A nanobody against an archaeal EndoU/RelE-like nuclease domain

A phenylalanine on one of the target's strands stands out in this site, with CDR1 and CDR2 of the starting nanobody gathered over its ring. The target is an archaeal protein containing a Phage-Barnase-EndoU-ColicinE5/D-RelE like nuclease 2 domain. All structures and binding effects described here are computed, not observed.

Target sequence: MTYIFEITDKNKKKIHLTTERLKHIQRHPRMHDPIENIKDALKNPLTIRIEDDESVLYFYKEFKQMPQSERYLLVSVKYLKEEGFVVTSFFTNRITGETWKTK

Starting nanobody, numbered sequentially rather than by an antibody scheme: EVQLQASGGGLVQPGGSLRLSCAASGIILRYYVMSWYRQAPGKQREVVATIIGESTTSYQDSVEGRFTISRDMAKNTVYLQMNSLKPEDTAVYFCNAEGLTFLGPDYWGQGTQVTVSS

A model of the two together, with the target as the first chain:
């Protein structure tokens, strides 16, 4: 087991962040120490969005202290069964996709 | 086999423009986070622009407002429109594909040289 954390998201599902994924995330601007921000977005998101792939959810958290171009932290999570894996995370300028609702 | 082919580099004067292209084969762009990176001599490779979905983008501070990342799903191609180029934009530019919907290795294209000089 080579993960940084295992956390329960807003929807009571386990989400993992692996060491490998953290290294990919840290390549993005302003993501050199992202772990607590990622956890916050997973537990207390502003909104959760979905697009074409229903197995992927996009958690957005607003950071009002950031400039508008970096206002939102995106955390994308791929769900395989009852658990999810953080795929990537970075700051972005907007929230897109459809609002996800529990089915 | 996954291949990313970057092209469109060249020599331009300050203030000029270039459009880089990254043609992908062996992957479907919808399922990837696509990024442009650059590396100047003696420096570490750094992310310049990233796109996910239709319009979810992120830019390095030094290029925001000047560079635009976009993609064409029909051509399976990612673009970087570079305007108002400066000497400090001189670097080899690389495209990168990172899985969006699955955990797997990322893929790198060959670099294309951009040189901004008088």
């Amino acid at each position: 087991m080579t993960y940084i954390f295992e956390i329960t998201d807003k929807n009571k599902k386990k989400i993992h962040l692996t060491t490998e994924r953290l290294k990919h995330i840290q390549r993005h601007p302003r993501m050199h120490d992202p772990i607590e921000n990622i956890k916050d977005a997973l537990k207390n998101p502003l909104t959760i969005r979905i697009e074409d792939d229903e197995s992927v959810l996009y958690f957005y958290k607003e950071f009002k202290q950031m400039p508008q171009s970096e206002r939102y932290l995106l955390v994308s999570v791929k769900y395989l069964k009852e658990e999810g894996f953080v795929v990537t995370s970075f700051f972005t300028n907007r929230i897109t996709g459809e609002t996800w609702k529990t089915k | 086999e996954v291949q990313l082919q970057a092209s469109g580099g060249g020599l331009v004067q300050p203030g000029g423009s270039l459009r880089l292209s990254c043609a992908a084969s062996g992957i479907i762009l919808r399922y990837y986070v696509m990024s442009w990176y650059r590396q100047a001599p003696g420096k570490q490779r750094e992310v310049v622009a990233t796109i996910i979905g239709e319009s979810t983008t992120s830019y390095q501070d030094s290029v925001e407002g000047r560079f635009t990342i976009s993609r064409d799903m029909a051509k399976n191609t990612v673009y970087l429109q570079m305007n108002s180029l400066k000497p400090e934009d001189t670097a080899v530019y690389f495209c990168n594909a990172e899985g969006l919907t699955f955990l797997g290795p990322d893929y790198w294209g060959q670099g294309t040289q951009v040189t901004v000089s008088s």

That phenylalanine is Phe90. Nearby, the target presents a helix carrying Arg21, His24 and Arg27. Substitutions are always in the binder, and each candidate is compared with the reference, the best design so far.

1. T57L replaces a CDR2 threonine that only grazes the target's Thr92 and Asn93. The candidate is predicted to come out behind the reference. It finds no reliable pose, so there are no new contacts to explain the loss.

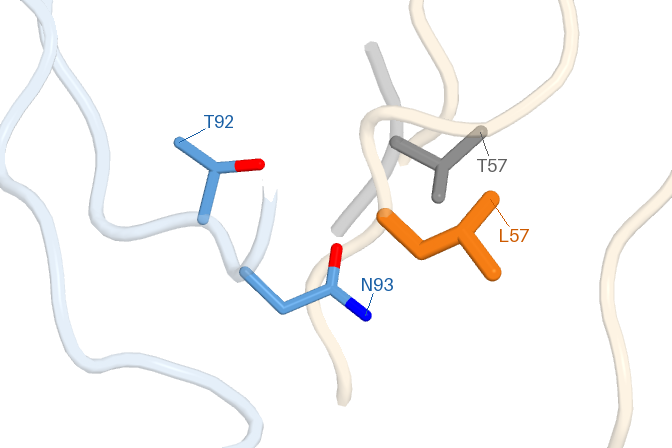
T57L near the target's Thr92 and Asn93, with the old side chain gray, the new one orange and target residues blue. These views use one predicted model apiece and draw its polar contacts as dashes; the description keeps to bonds found in a majority of the models.

2. L100W enlarges a CDR3 leucine that rests on the target's Tyr58. The modelled interaction is about unaffected, and the reference stays. Tryptophan lies against the target's Val56 in a shifted pose, gaining contacts elsewhere but costing hydrogen bonds to the target's Arg30 and Thr88. The gains and losses seem to cancel.

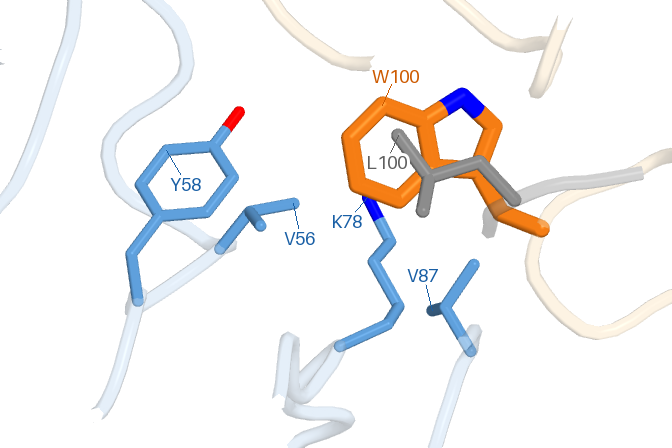
L100W with the target's Val56, Tyr58, Lys78 and Val87, the old binder laid onto the new pose.

3. T57Q puts a longer polar side chain in place of the threonine beside the target's Thr92 and Asn93. The predicted effect is weaker binding. Glutamine merely brushes the target's Ser69 and Asn93, so its extra reach apparently finds no useful partner.

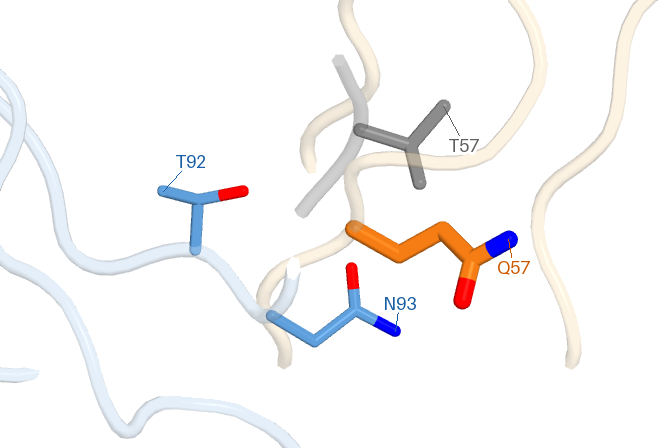
T57Q beside the target's Thr92 and Asn93.

4. I52T changes a CDR2 isoleucine that packs against the target's Phe90. This candidate should fall behind the reference. No dependable pose emerges, plausibly because a smaller, more polar side chain covers the aromatic ring poorly.

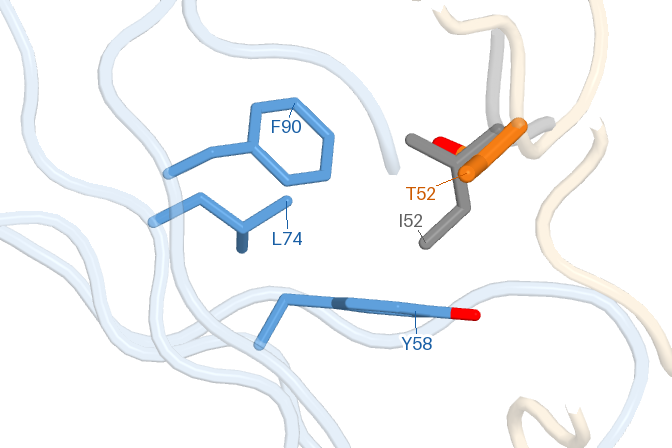
I52T laid onto the earlier pose, with the target's Tyr58, Leu74 and Phe90.

5. T56I alters a CDR2 threonine that leans on the target's Thr92. The interaction is predicted to be strongly favoured, and this becomes the reference. Isoleucine keeps that contact and also reaches the target's Tyr58, Leu74 and Phe90. Trading a hydroxyl for hydrocarbon probably suits this nonpolar patch. The pose shifts too: the binder's Val47 leaves the target's His28 and Pro29, while its Thr50 meets His28 and its Glu54 gains a backbone hydrogen bond to the target's Glu51.

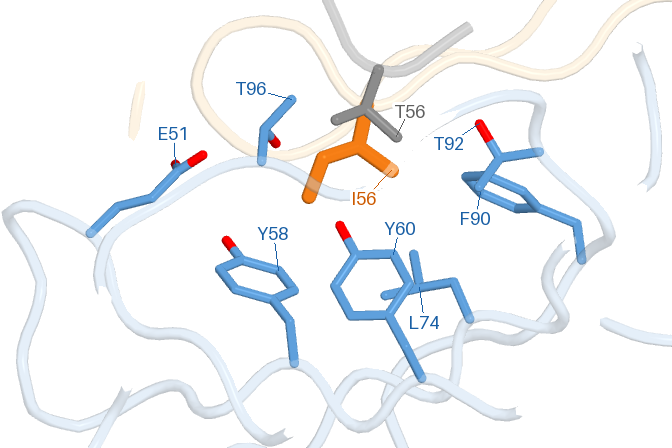
T56I among the target's Tyr58, Tyr60, Leu74, Phe90 and Thr92.

6. R30F+F102L changes a CDR1 arginine salt-bridged to the target's Asp52 and a CDR3 phenylalanine lying on the target's Met1, Leu80 and Phe85. Binding is expected to weaken. The new phenylalanine hardly reaches the target's Glu51, and the leucine keeps Met1 and Phe85 but not Leu80. Losing the charge pair is a plausible cause, though the two substitutions cannot be separated.

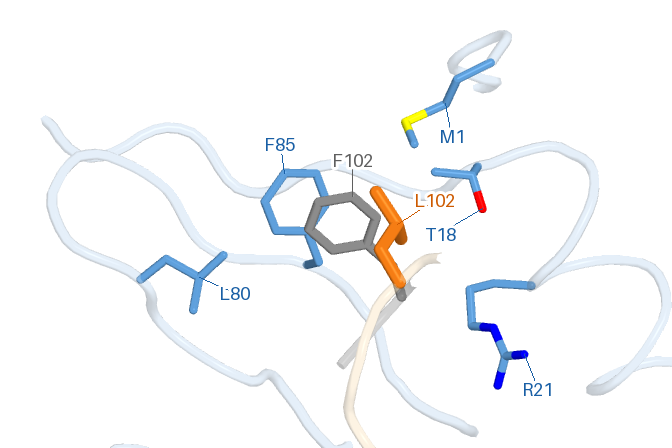
F102L with the target's Met1, Leu80 and Phe85.

7. S55G removes a CDR2 side chain in glancing contact with the target's Thr96. The prediction places it behind the reference. Glycine stays just as marginal, and the binder even gains some packing on the target's Thr88 and Thr96. The contacts do not explain the loss, although glycine may loosen the loop.

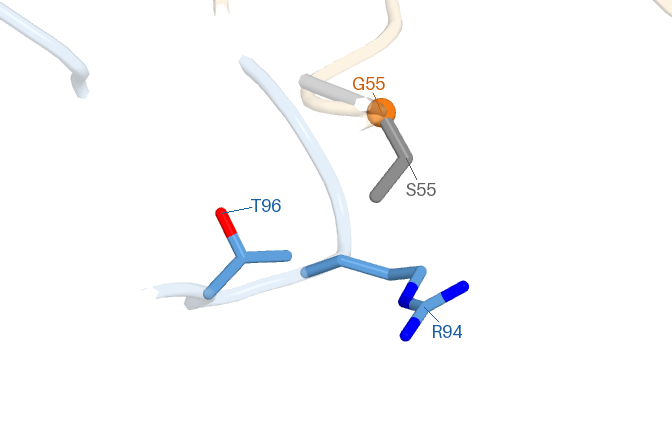
S55G near the target's Arg94 and Thr96.

8. T50S takes a methyl group from a CDR2 threonine seated against the target's His28 and Phe90. The computed interaction is disfavoured. Serine only skims both rings, which suggests that the methyl fills useful space.

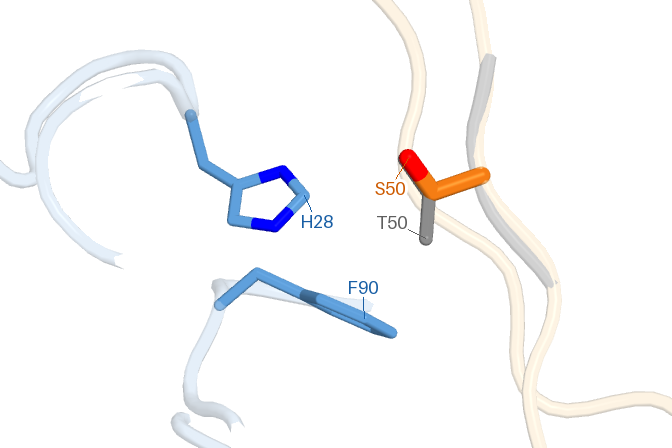
T50S with the target's His28 and Phe90.

9. I56W+T57A replaces the isoleucine on the target's Tyr58, Leu74, Phe90 and Thr92, along with its neighbour, which now makes a backbone hydrogen bond to Thr92. Binding is predicted to be much weaker. The candidate has no trustworthy pose. Tryptophan may be too large for the patch, but the loss of the threonine could matter as well.

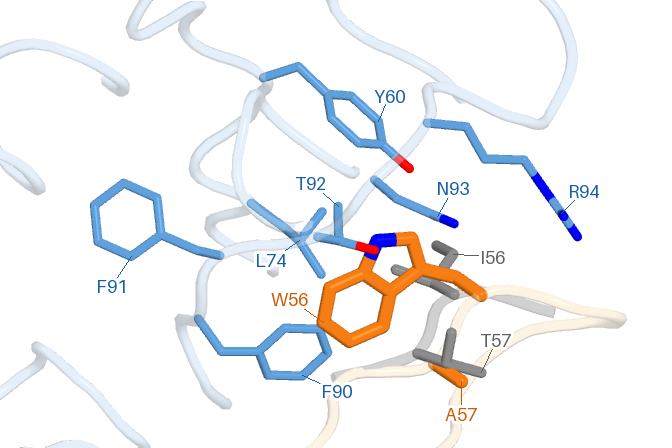
I56W+T57A laid onto the earlier pose, with the target's Tyr60, Leu74, Phe90 and Thr92.

10. T57V swaps hydroxyl for methyl on the threonine whose backbone bonds to the target's Thr92. It should come out far behind the reference. The backbone bond survives, so the contacts offer no explanation. Since leucine and glutamine also fare worse, this position may need threonine's combination of compact shape and hydroxyl, perhaps to support the loop.

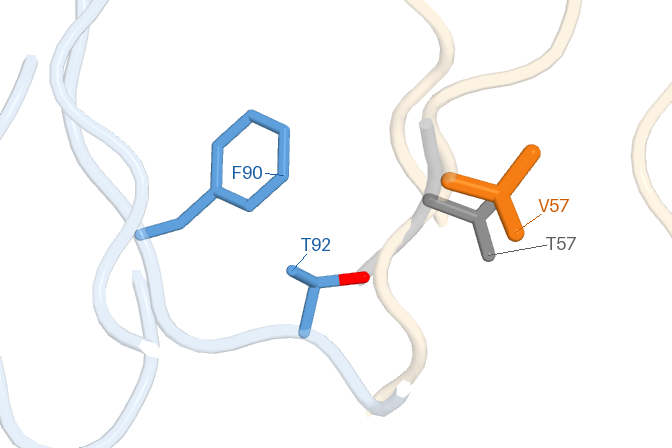
T57V beside the target's Phe90 and Thr92.

11. D106Y replaces a CDR3 aspartate that forms a salt bridge with the target's Arg27. The modelled interaction is strongly disfavoured. Tyrosine settles against the target's His24, and some packing appears elsewhere, but the bridge is gone. Either the missing charge or the bulk of the ring could be responsible.

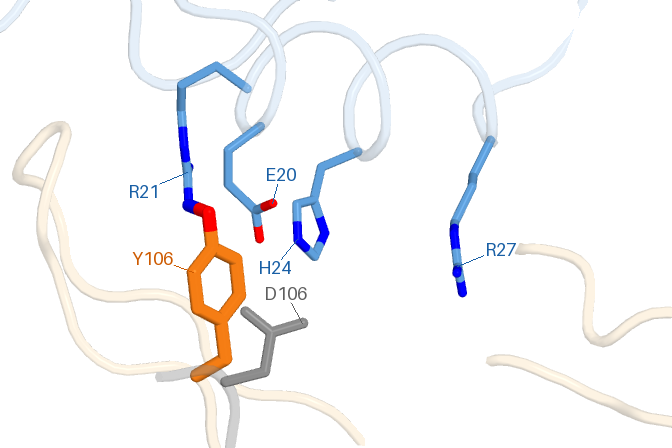
D106Y with the target's Glu20, Arg21, His24 and Arg27.

12. I52Y+S58V changes two CDR2 residues that contact the target's Phe90, with the isoleucine also touching the target's Tyr58. The expected result is much weaker binding. No convincing pose is found. Both replacements add bulk, so crowding around Phe90 is possible, but neither can be blamed alone.

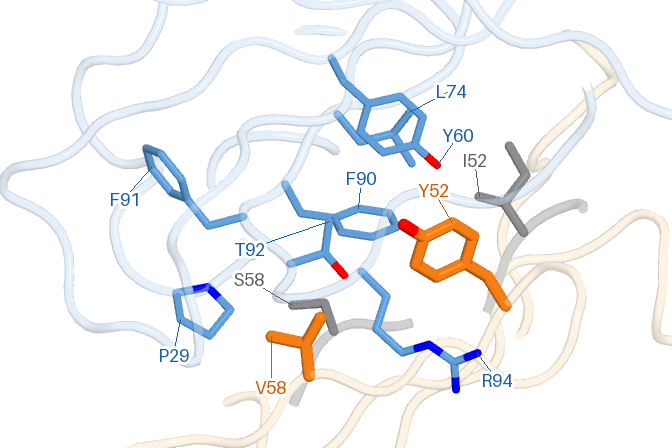
I52Y+S58V with the target's Pro29, Tyr60, Leu74 and Phe90.

13. G53P+Y59N alters a CDR2 glycine that brushes the target's Glu51 and Tyr58, and a tyrosine just within reach of the target's Pro29. The candidate is predicted to trail the reference by a wide margin. Neither new residue holds a contact, and the shifted pose loses CDR2 interactions with the target's His28, Glu51 and Tyr58, despite added CDR3 packing. Proline may distort the loop, or the tyrosine may have been supporting it.

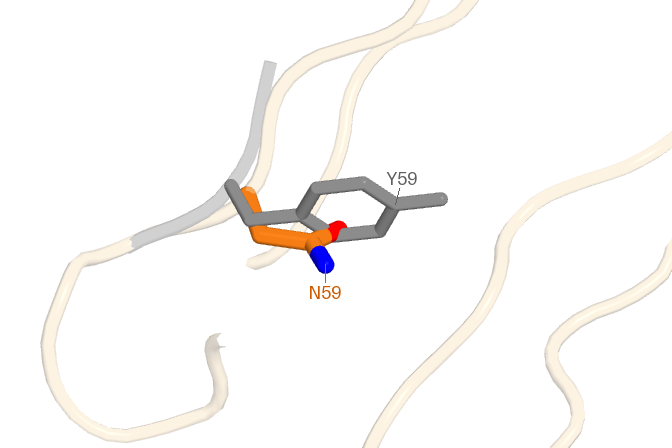
Y59N, with the old binder laid onto the new pose and no target residue close enough to draw.

14. D106S shortens and neutralises the aspartate paired with the target's Arg27. The computed interaction is essentially unaffected, so the reference is kept. Serine makes no lasting contact, but the binder's Gly99 and Thr101 gain backbone hydrogen bonds to the target's Arg21, which may compensate. Losing the bridge is thus tolerable here, which points to bulk as tyrosine's likelier problem.

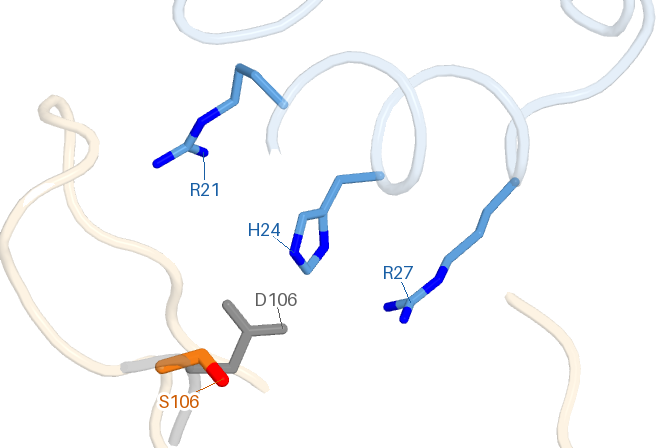
D106S near the target's Arg21, His24 and Arg27.

15. F102P+G104A changes the CDR3 phenylalanine on the target's Met1, Leu80 and Phe85, and a glycine with no stable contact. The predicted effect is stronger binding, and both substitutions enter the reference. Proline keeps Met1 and Phe85, while alanine stays clear of the target. The binder's Gly99 and Thr101 form backbone bonds to the target's Arg21 and its Leu103 meets Met1, although Asp106 loses its bridge to Arg27. A stiffer loop may favour this arrangement, but the credit belongs to the pair.

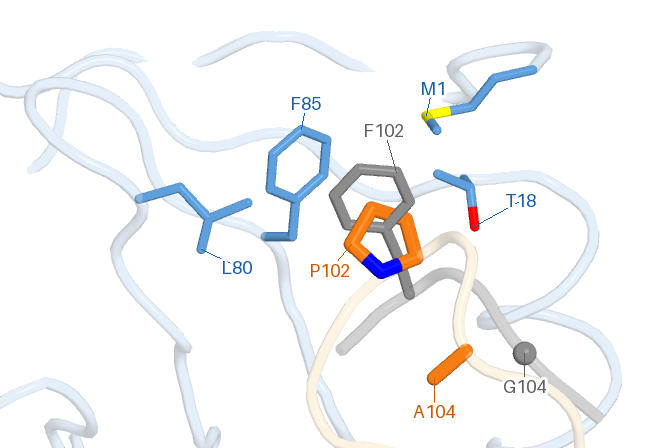
F102P+G104A with the target's Met1, Thr18, Leu80 and Phe85.

16. D106E lengthens the aspartate, which now hydrogen-bonds to the target's His24. It should come out ahead, and it becomes the reference. Glutamate restores the salt bridge to the target's Arg27. Its extra methylene probably supplies the reach needed from the altered loop, without the bulk of a ring.

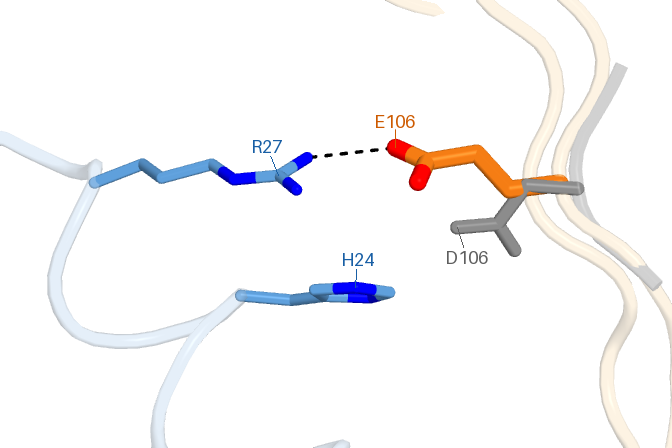
D106E with the target's His24 and Arg27.

17. G53D+S58F replaces the glycine at the edge of the target's Glu51 and Tyr58, and the serine against the target's Phe90. The interaction is predicted to be strongly disfavoured. No reliable pose results. Aspartate could repel Glu51 and phenylalanine could crowd Phe90, but neither is tested alone.

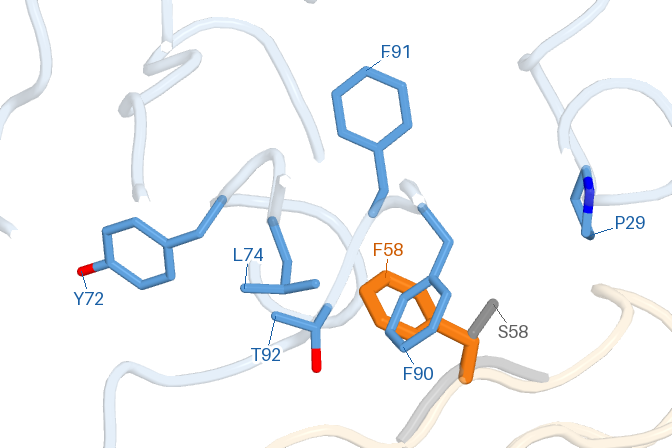
S58F laid onto the earlier pose, with the target's Pro29, Tyr72, Leu74 and Phe90.

The best design is candidate 16, carrying T56I+F102P+G104A+D106E. Its interface is modelled with confidence, and it is predicted to bind far better than the start.

Final sequence: EVQLQASGGGLVQPGGSLRLSCAASGIILRYYVMSWYRQAPGKQREVVATIIGESITSYQDSVEGRFTISRDMAKNTVYLQMNSLKPEDTAVYFCNAEGLTPLAPEYWGQGTQVTVSS

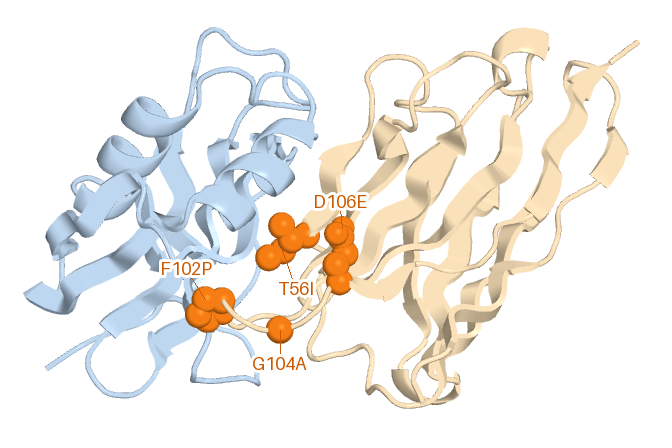
The final complex, with the target pale blue, the binder pale orange and side chains that differ from the start as orange spheres.

Against this target, the predictions chiefly favour a close CDR2 fit over the target's Tyr58, Leu74 and Phe90. That means isoleucine at binder positions 52 and 56 and threonine at 50 and 57. The binder's Gly53, Ser55, Ser58 and Tyr59 are best left alone, though only Ser55 is tested by itself.

In CDR3, they favour Pro102 together with Ala104, the proline lying on the target's Met1 and Phe85 and the nearby backbone bonding to its Arg21. Glutamate at binder position 106 suits the target's Arg27. The binder's Arg30 and Asp61 retain salt bridges to the target's Asp52 and Arg30, respectively. The changes to avoid are trimming the side chains that cover Phe90, placing a bulky ring at 106 and, less certainly, adding large aromatic residues to CDR2.